# Nanobody design against 5-carboxymethyl-2-hydroxymuconate isomerase

Target, bacterial 5-carboxymethyl-2-hydroxymuconate isomerase: MPHFIIDCSQDILQQRSPDELMDTVYKAADETGLFAPNDIKVRLQPYQYYRLGTDKRSFLHVFGYIMEGRSKEQKANLSRQICIRLSELLADISFLSVNISDFETATYSNKALIHPENTDKDRHFGL

Starting nanobody, numbered sequentially along the chain: QVQLVESGGGLVQPGRSLRLSCAASGYPIGNLLQAWYRQAPGKQRELVASIRFGDGIEYADSVKGRFTISRDNGKNTVYLQMNSLKPEDTAVYYCNVGRDRYWGQGTQVTVSS

Structure prediction before any mutation:
């Protein structure tokens, strides 16, 4: 259920493809070991219209949303690893940033949680 | 770049113990998933044990209770303590960091009488 949303200036896509950027974020998150690989979700939205201070031209920001329960240090490590891998890819970018925010368990829902056979507590079904 | 060097392998009798070490250089590995894999001749590489930053440790069922993964971040080193060794534990053991990102060259463990 972790979600990573890449917002960037459209000019970034002249340097790196959407697939390469999304794959870099995916791999950086996976390499931490914090998530099951099949749960990691990444998407990208380029912006045609934006303003960056007085004279900067490019940005990329990753919003990371993960379920609560990980430590501040784990979240800081996650954001840093994503930022490192993206900086290797985008050496000339003006602004590159990543944040990690929590989903609250009590207010989060998904398709699996609304079915009678939710398996979080029933992992031993046929296993 | 991270380089991983395994040590501690060898020939031992069944029921004995070995301790594998994996020394990393070039980058602090404590921020990444750290694991031991093994590959016996003619078989696929399999996960033996893994340890994540700040949380869970996982073991293959075949080694649970006999093997212990640990780490010393100050030495940039991950360990595998292997107790009660069996002939079926015979394999090349590989240190792995960051899932498929960094691999050691492997160390041979042979368990036979």
């Amino acid at each position: 259920m972790p979600h990573f949303i890449i917002d960037c200036s459209q000019d970034i896509l002249q340097q790196r493809s959407p697939d390469e950027l999304m794959d870099t974020v995916y791999k950086a998150a996976d390499e931490t070991g914090l998530f099951a690989p099949n749960d990691i979700k990444v998407r990208l939205q380029p912006y045609q219209y934006y303003r960056l201070g007085t004279d900067k031209r490019s940005f990329l920001h990753v919003f990371g949303y993960i379920m609560e329960g990980r430590s501040k240090e784990q979240k800081a490590n996650l954001s840093r690893q994503i930022c490192i891998r993206l900086s290797e890819l985008l050496a000339d970018i003006s602004f590159l940033s990543v944040n990690i925010s929590d989903f609250e368990t009590a207010t989060y829902s998904n398709k699996a949680l609304i079915h009678p056979e939710n398996t979080d507590k029933d992992r031993h079904f046929g296993l | 770049q991270v380089q991983l060097v395994e040590s501690g392998g060898g020939l031992v009798q069944p029921g004995r113990s070995l301790r594998l070490s994996c020394a990393a250089s070039g980058y602090p590995i404590g921020n990444l998933l750290q694991a031991w894999y093994r590959q016996a001749p003619g078989k696929q590489r399999e996960l033996v044990a893994s340890i994540r930053f700040g949380d869970g440790i996982e073991y293959a069922d075949s080694v649970k209770g006999r093997f212990t993964i640990s780490r010393d971040n100050g030495k940039n080193t991950v360990y595998l303590q292997m107790n009660s060794l069996k002939p079926e534990d015979t394999a090349v053991y590989y240190c792995n960091v960051g899932r498929d990102r960094y691999w050691g060259q492997g160390t041979q463990v042979t368990v036979s009488s």

All structures and outcomes described here were computed, and none was measured in an experiment.

## 1. R99G

The CDR3 swap R99G ranked far worse than the starting design. The arginine had formed a salt bridge with target D30, hydrogen-bonded to the backbone of D30 and F35, and rested against P37. With glycine, the binder could not be placed reliably, suggesting that this long, positive side chain was an anchor.

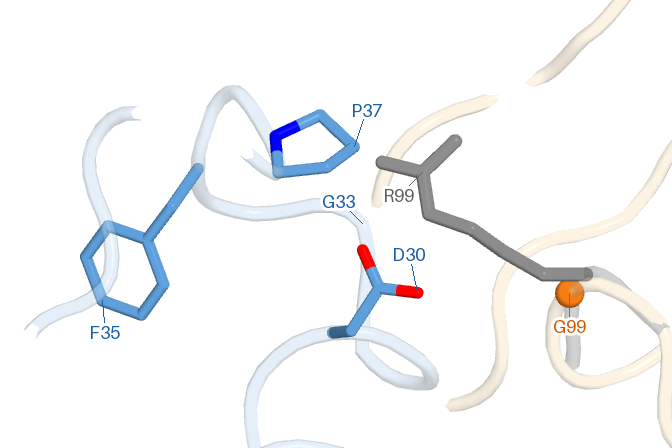
R99G laid onto the earlier pose near target D30, F35 and P37, with the old side chain gray, the new residue orange and target residues blue. Throughout, dashed lines are the polar contacts of just the one model drawn; the text follows the consensus of the predictions, so the two can differ.

## 2. N31L + G98A

N31L + G98A was predicted to improve binding and became the incumbent. In CDR1, leucine kept the asparagine's contact and backbone hydrogen bond with target N77 while also reaching E73 and Q74. In CDR3, alanine settled against target E31, which glycine had only grazed.

The pose shifted: binder Y27 gained a hydrogen bond and packing with target N77, and binder L33 gained a backbone hydrogen bond with target T32. Binder L32 left target E31, while binder F53 lost its contact with target E73 and its backbone hydrogen bond to Q74. Added nonpolar contact may explain the gain, but neither swap was tested alone.

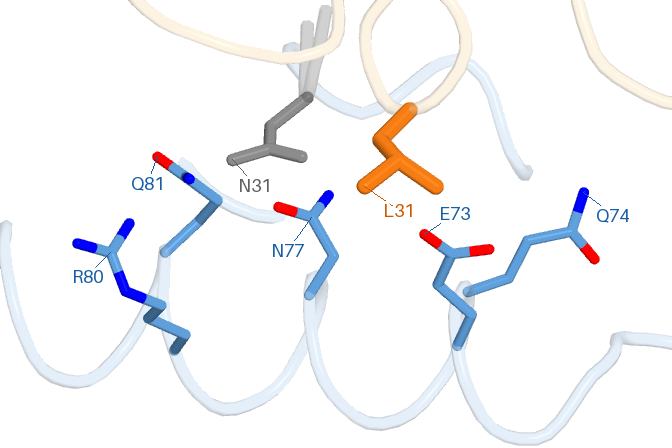
N31L beside target E73, Q74 and N77.

## 3. L32S

With L32S in CDR1, the candidate was expected to be a much weaker binder than the incumbent. Leucine had lain against target Q81, and the serine version had no dependable pose. A small polar group probably could not cover the same stretch of helix.

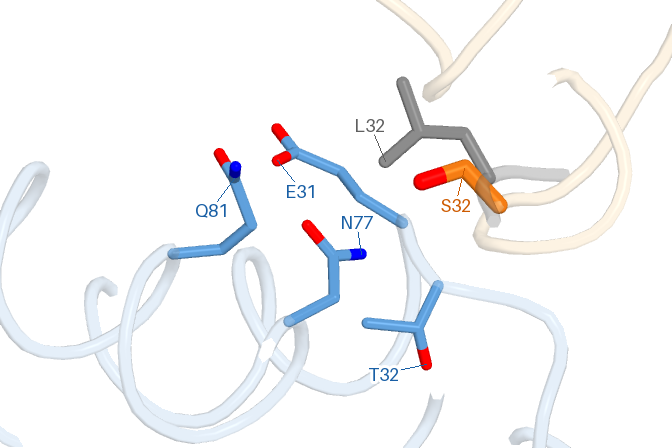
L32S near target E31, T32, N77 and Q81.

## 4. L32F

L32F outperformed the incumbent in silico and replaced it. Phenylalanine leaned on target Q81 as leucine had, while binder Y27 lost its hydrogen bond to that glutamine. No new partner accounted for the gain, though the broad ring may have covered Q81 more fully.

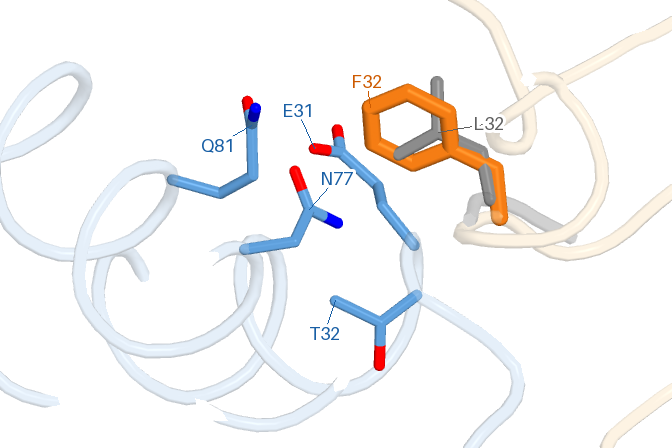
L32F near target E31, T32, N77 and Q81.

## 5. P28I

P28I was predicted to diminish binding sharply. Neither residue at this CDR1 position made lasting contact with the target, yet neighboring Y27 lost its hydrogen bond and packing with target N77. Proline restricts the backbone, so it may have held the loop in a shape that presented the tyrosine.

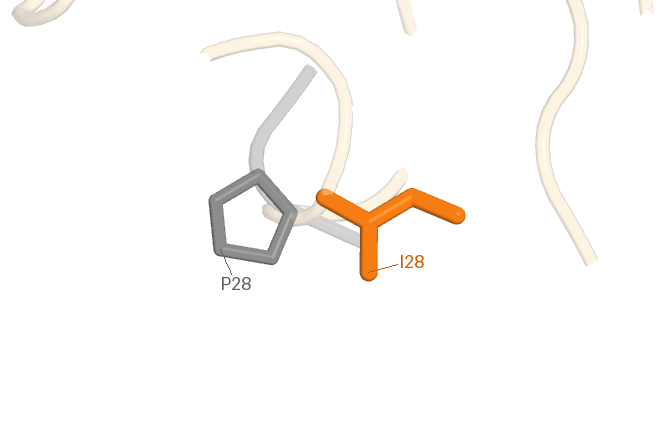
P28I, with no target residue close enough to draw.

## 6. P28I + I29L

The CDR1 pair P28I + I29L ranked worse than the incumbent. Neither position engaged the target steadily before or after, and binder Y27 again let go of target N77. The drop was smaller than with P28I alone, so I29L may have compensated in part, although the contacts did not show how.

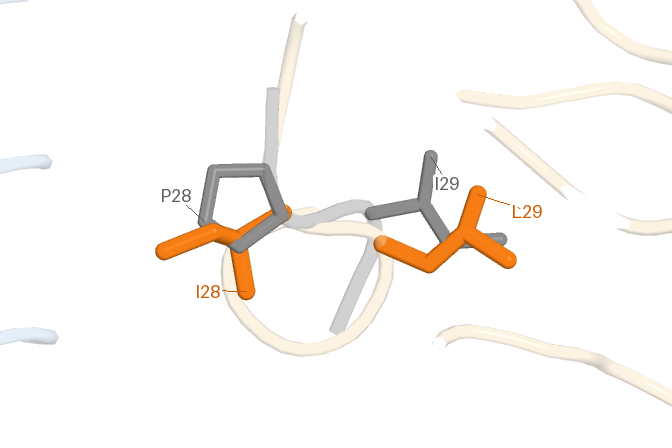
P28I + I29L, with no target residue close enough to draw.

## 7. L33I + G54D

L33I + G54D underperformed the incumbent in silico by a wide margin. In CDR1, leucine had touched target G33 and made backbone-to-backbone hydrogen bonds with target E31 and T32; isoleucine retained only the bond to E31. Binder R52 also lost its hydrogen bond to the backbone of target F35. Position 54 in CDR2 had no stable contact in either form, and this candidate alone could not separate the swaps.

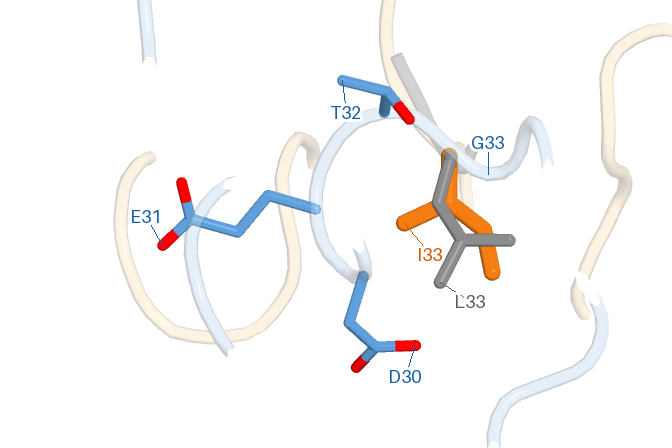
L33I beside target D30, E31, T32 and G33.

## 8. L33I

On its own, L33I ranked about level with the incumbent, which stayed in place. The same links to target T32, G33 and F35 disappeared, but binder I33 and F32 now pressed against target E31, and binder R52 against target A36, perhaps offsetting the losses.

This pointed to G54D, alone or in combination, as the cause of the previous drop. Aspartate may have strained a turn suited to glycine or brought an unwelcome charge.

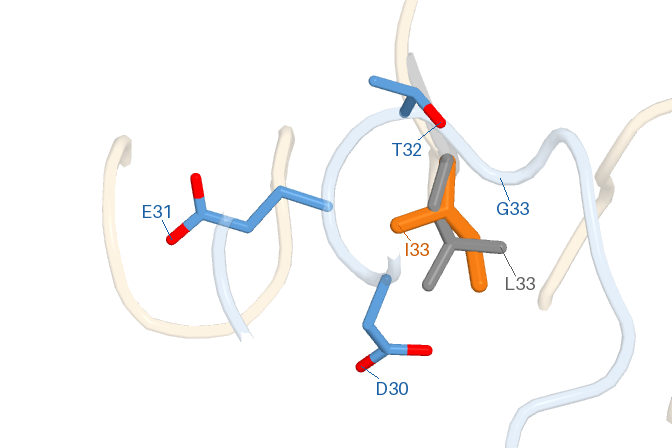
L33I as a single swap beside target D30, E31, T32 and G33.

## 9. R52S

The CDR2 swap R52S was predicted to impair binding severely. Arginine had stretched along target G33 and hydrogen-bonded to the backbone of target F35. Serine was probably too short to reach this loop, and the modelled complex became uncertain.

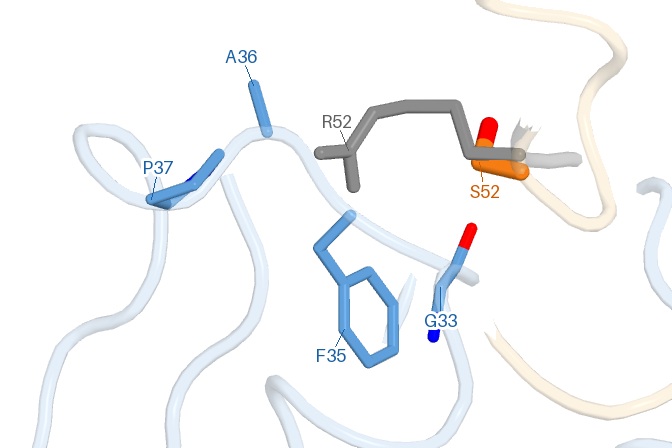
R52S laid onto the earlier pose near target G33, F35, A36 and P37.

## 10. G56V

G56V was predicted to boost binding and was carried forward as the incumbent. This CDR2 position held no persistent target contact as glycine or valine. However, binder R52 exchanged its hydrogen bond to the target F35 backbone for packing against F35 and A36. The benefit was presumably indirect, perhaps from a stiffer loop that repositioned the arginine.

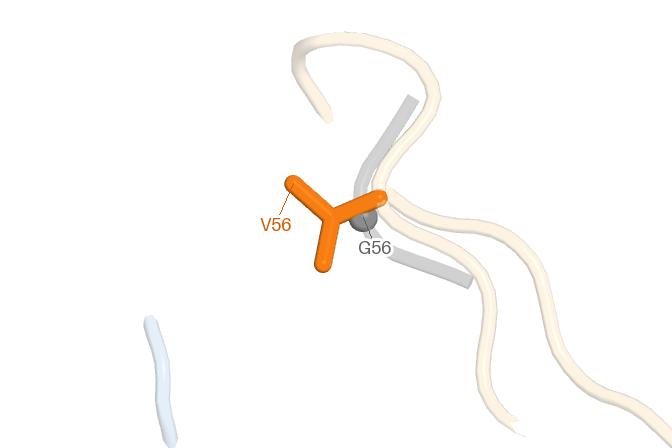
G56V, with no target residue close enough to draw.

## 11. L31S

L31S ranked far below the incumbent. Serine preserved the contact and backbone hydrogen bond with target N77 but gave up leucine's contacts with target E73 and Q74. Although those residues have polar tips, their methylene groups offer a surface for a nonpolar side chain, and covering it appeared to matter.

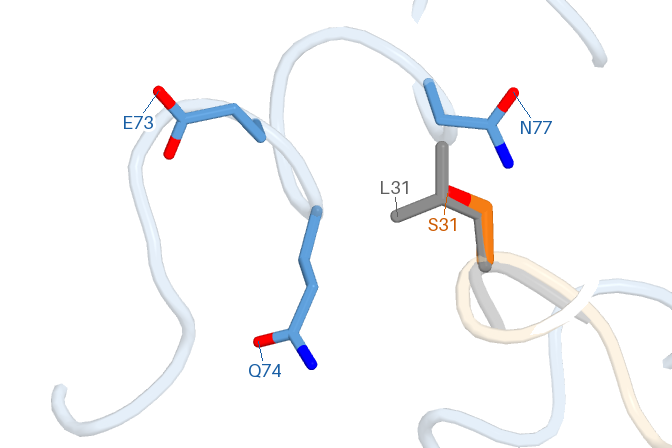
L31S beside target E73, Q74 and N77.

## 12. L31F + F32A

The candidate carrying L31F + F32A was expected to be a far weaker binder. The incumbent's L31 had fitted against target E73, Q74 and N77, and its F32 against target Q81; after the swaps, no trustworthy pose emerged. Shrinking position 32 echoed L32S, but crowding by the new ring at 31 could also have contributed.

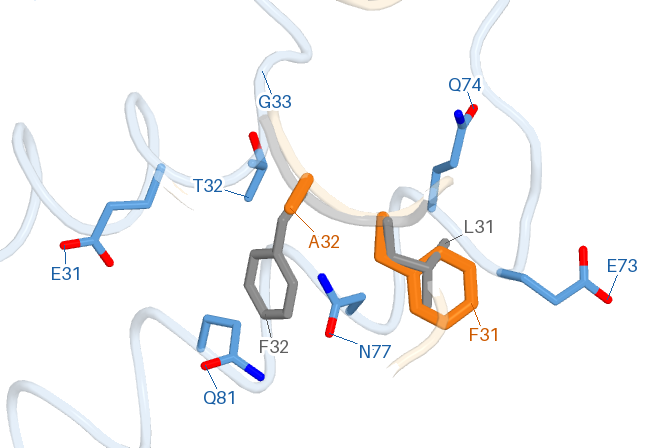
L31F + F32A near target E31, E73, Q74, N77 and Q81.

## 13. A98K

A98K underperformed heavily in silico. Alanine had sat against target E31, and lysine left the binder without a well-defined placement. Despite the prospect of a salt bridge to the glutamate, this CDR3 site probably lacked room for a long, charged side chain.

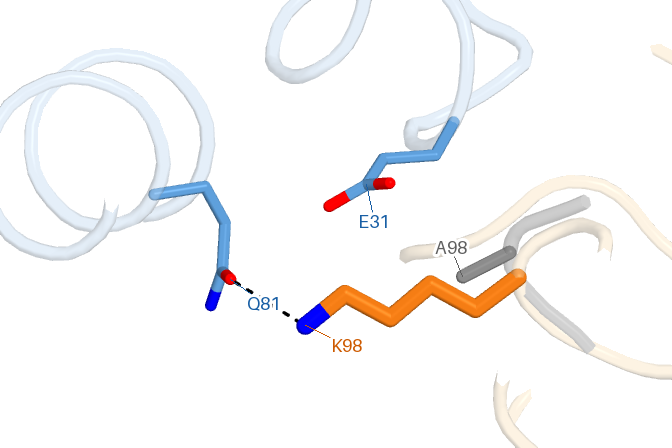
A98K near target E31 and Q81.

## 14. R52L

R52L was predicted to diminish binding greatly. Where arginine had lain along target G33, F35 and A36, leucine only brushed G33, and binder R101 in CDR3 lost its packing against target E31. Together with R52S, this suggested a need for arginine's reach, and possibly its charge, that a shorter hydrophobic residue could not meet.

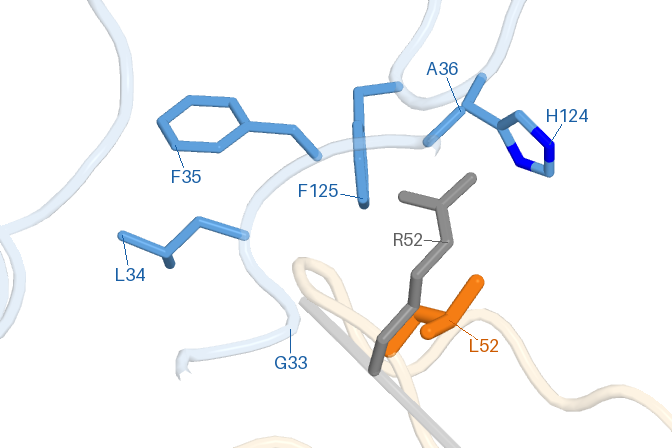
R52L near target G33, L34, F35 and A36.

## 15. F32P

F32P ranked much worse than the incumbent. The ring that had covered target Q81 was gone, and the binder's position could no longer be modelled with confidence. Proline offered less bulk and may also have distorted the backbone next to binder L33, which hydrogen-bonded to the target.

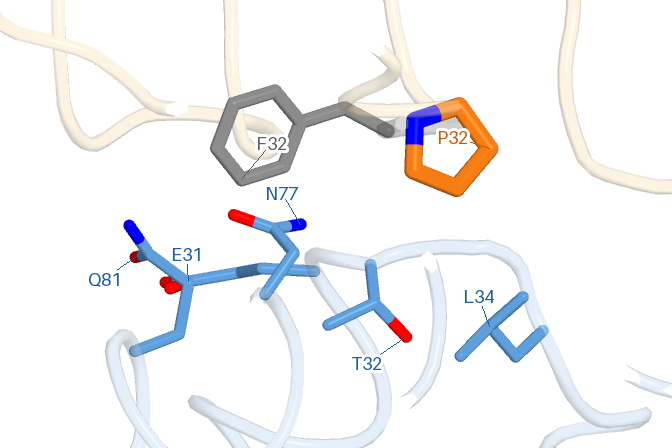
F32P near target E31, T32, N77 and Q81.

## 16. P28R + R52I

P28R + R52I was predicted to impair binding substantially. Binder R28 gained packing and a salt bridge with target E73, which proline had hardly reached, but I52 only skimmed target G33, F35 and A36. Binder Y27 lost its hold on target N77, and binder F53 its contact with target Q74. Both positions had been sensitive to earlier swaps, so either change could have outweighed the new salt bridge.

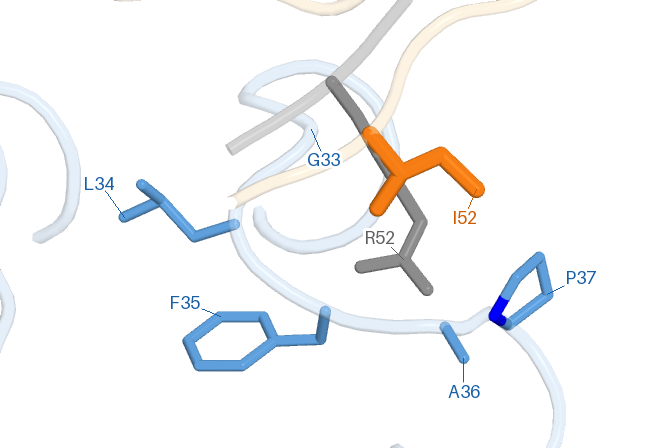
R52I near target G33, F35, A36 and P37.

## The final design and what the target wants

The best design was the incumbent from candidate 10, carrying N31L + L32F + G56V + G98A. It ranked far better than the start, and its predicted interface was moderately confident.

Final sequence: QVQLVESGGGLVQPGRSLRLSCAASGYPIGLFLQAWYRQAPGKQRELVASIRFGDVIEYADSVKGRFTISRDNGKNTVYLQMNSLKPEDTAVYYCNVARDRYWGQGTQVTVSS

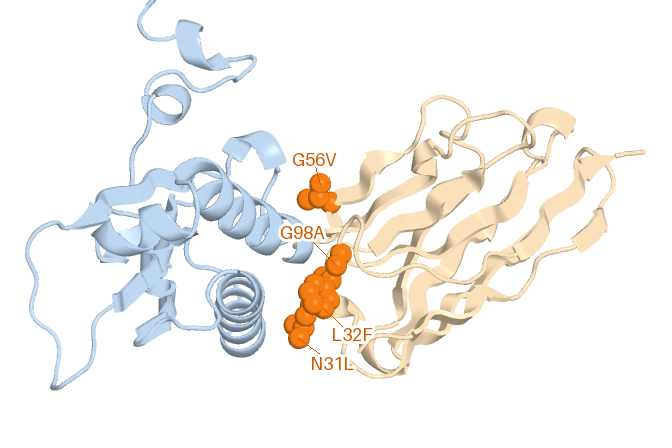
The final complex, with the target pale blue, the binder pale orange and side chains that differ from the start as orange spheres.

Along the target helix from E73 to Q81, the predictions favored substantial nonpolar side chains in CDR1: leucine at 31 against E73, Q74 and N77, and phenylalanine at 32 against Q81. Binder Y27 hydrogen-bonded to target N77, apparently supported by P28. Binder position 33 paired with the target backbone and tolerated leucine or isoleucine.

At target D30 and E31, the favored design had salt bridges from binder R99 and R101, respectively, with a small alanine at 98. R101 was never varied and also lay near the like-charged target R85. For the target loop from G33 to A36, the predictions favored arginine at binder position 52, with valine at 56 helping indirectly. Binder F53, also untested, bonded to the backbone of target G33 and touched L34, R70 and Q74.

The predictions argued against shortening binder R52 or R99, serine at 31, serine or proline at 32, lysine at 98, replacing P28 and, less directly, aspartate at 54.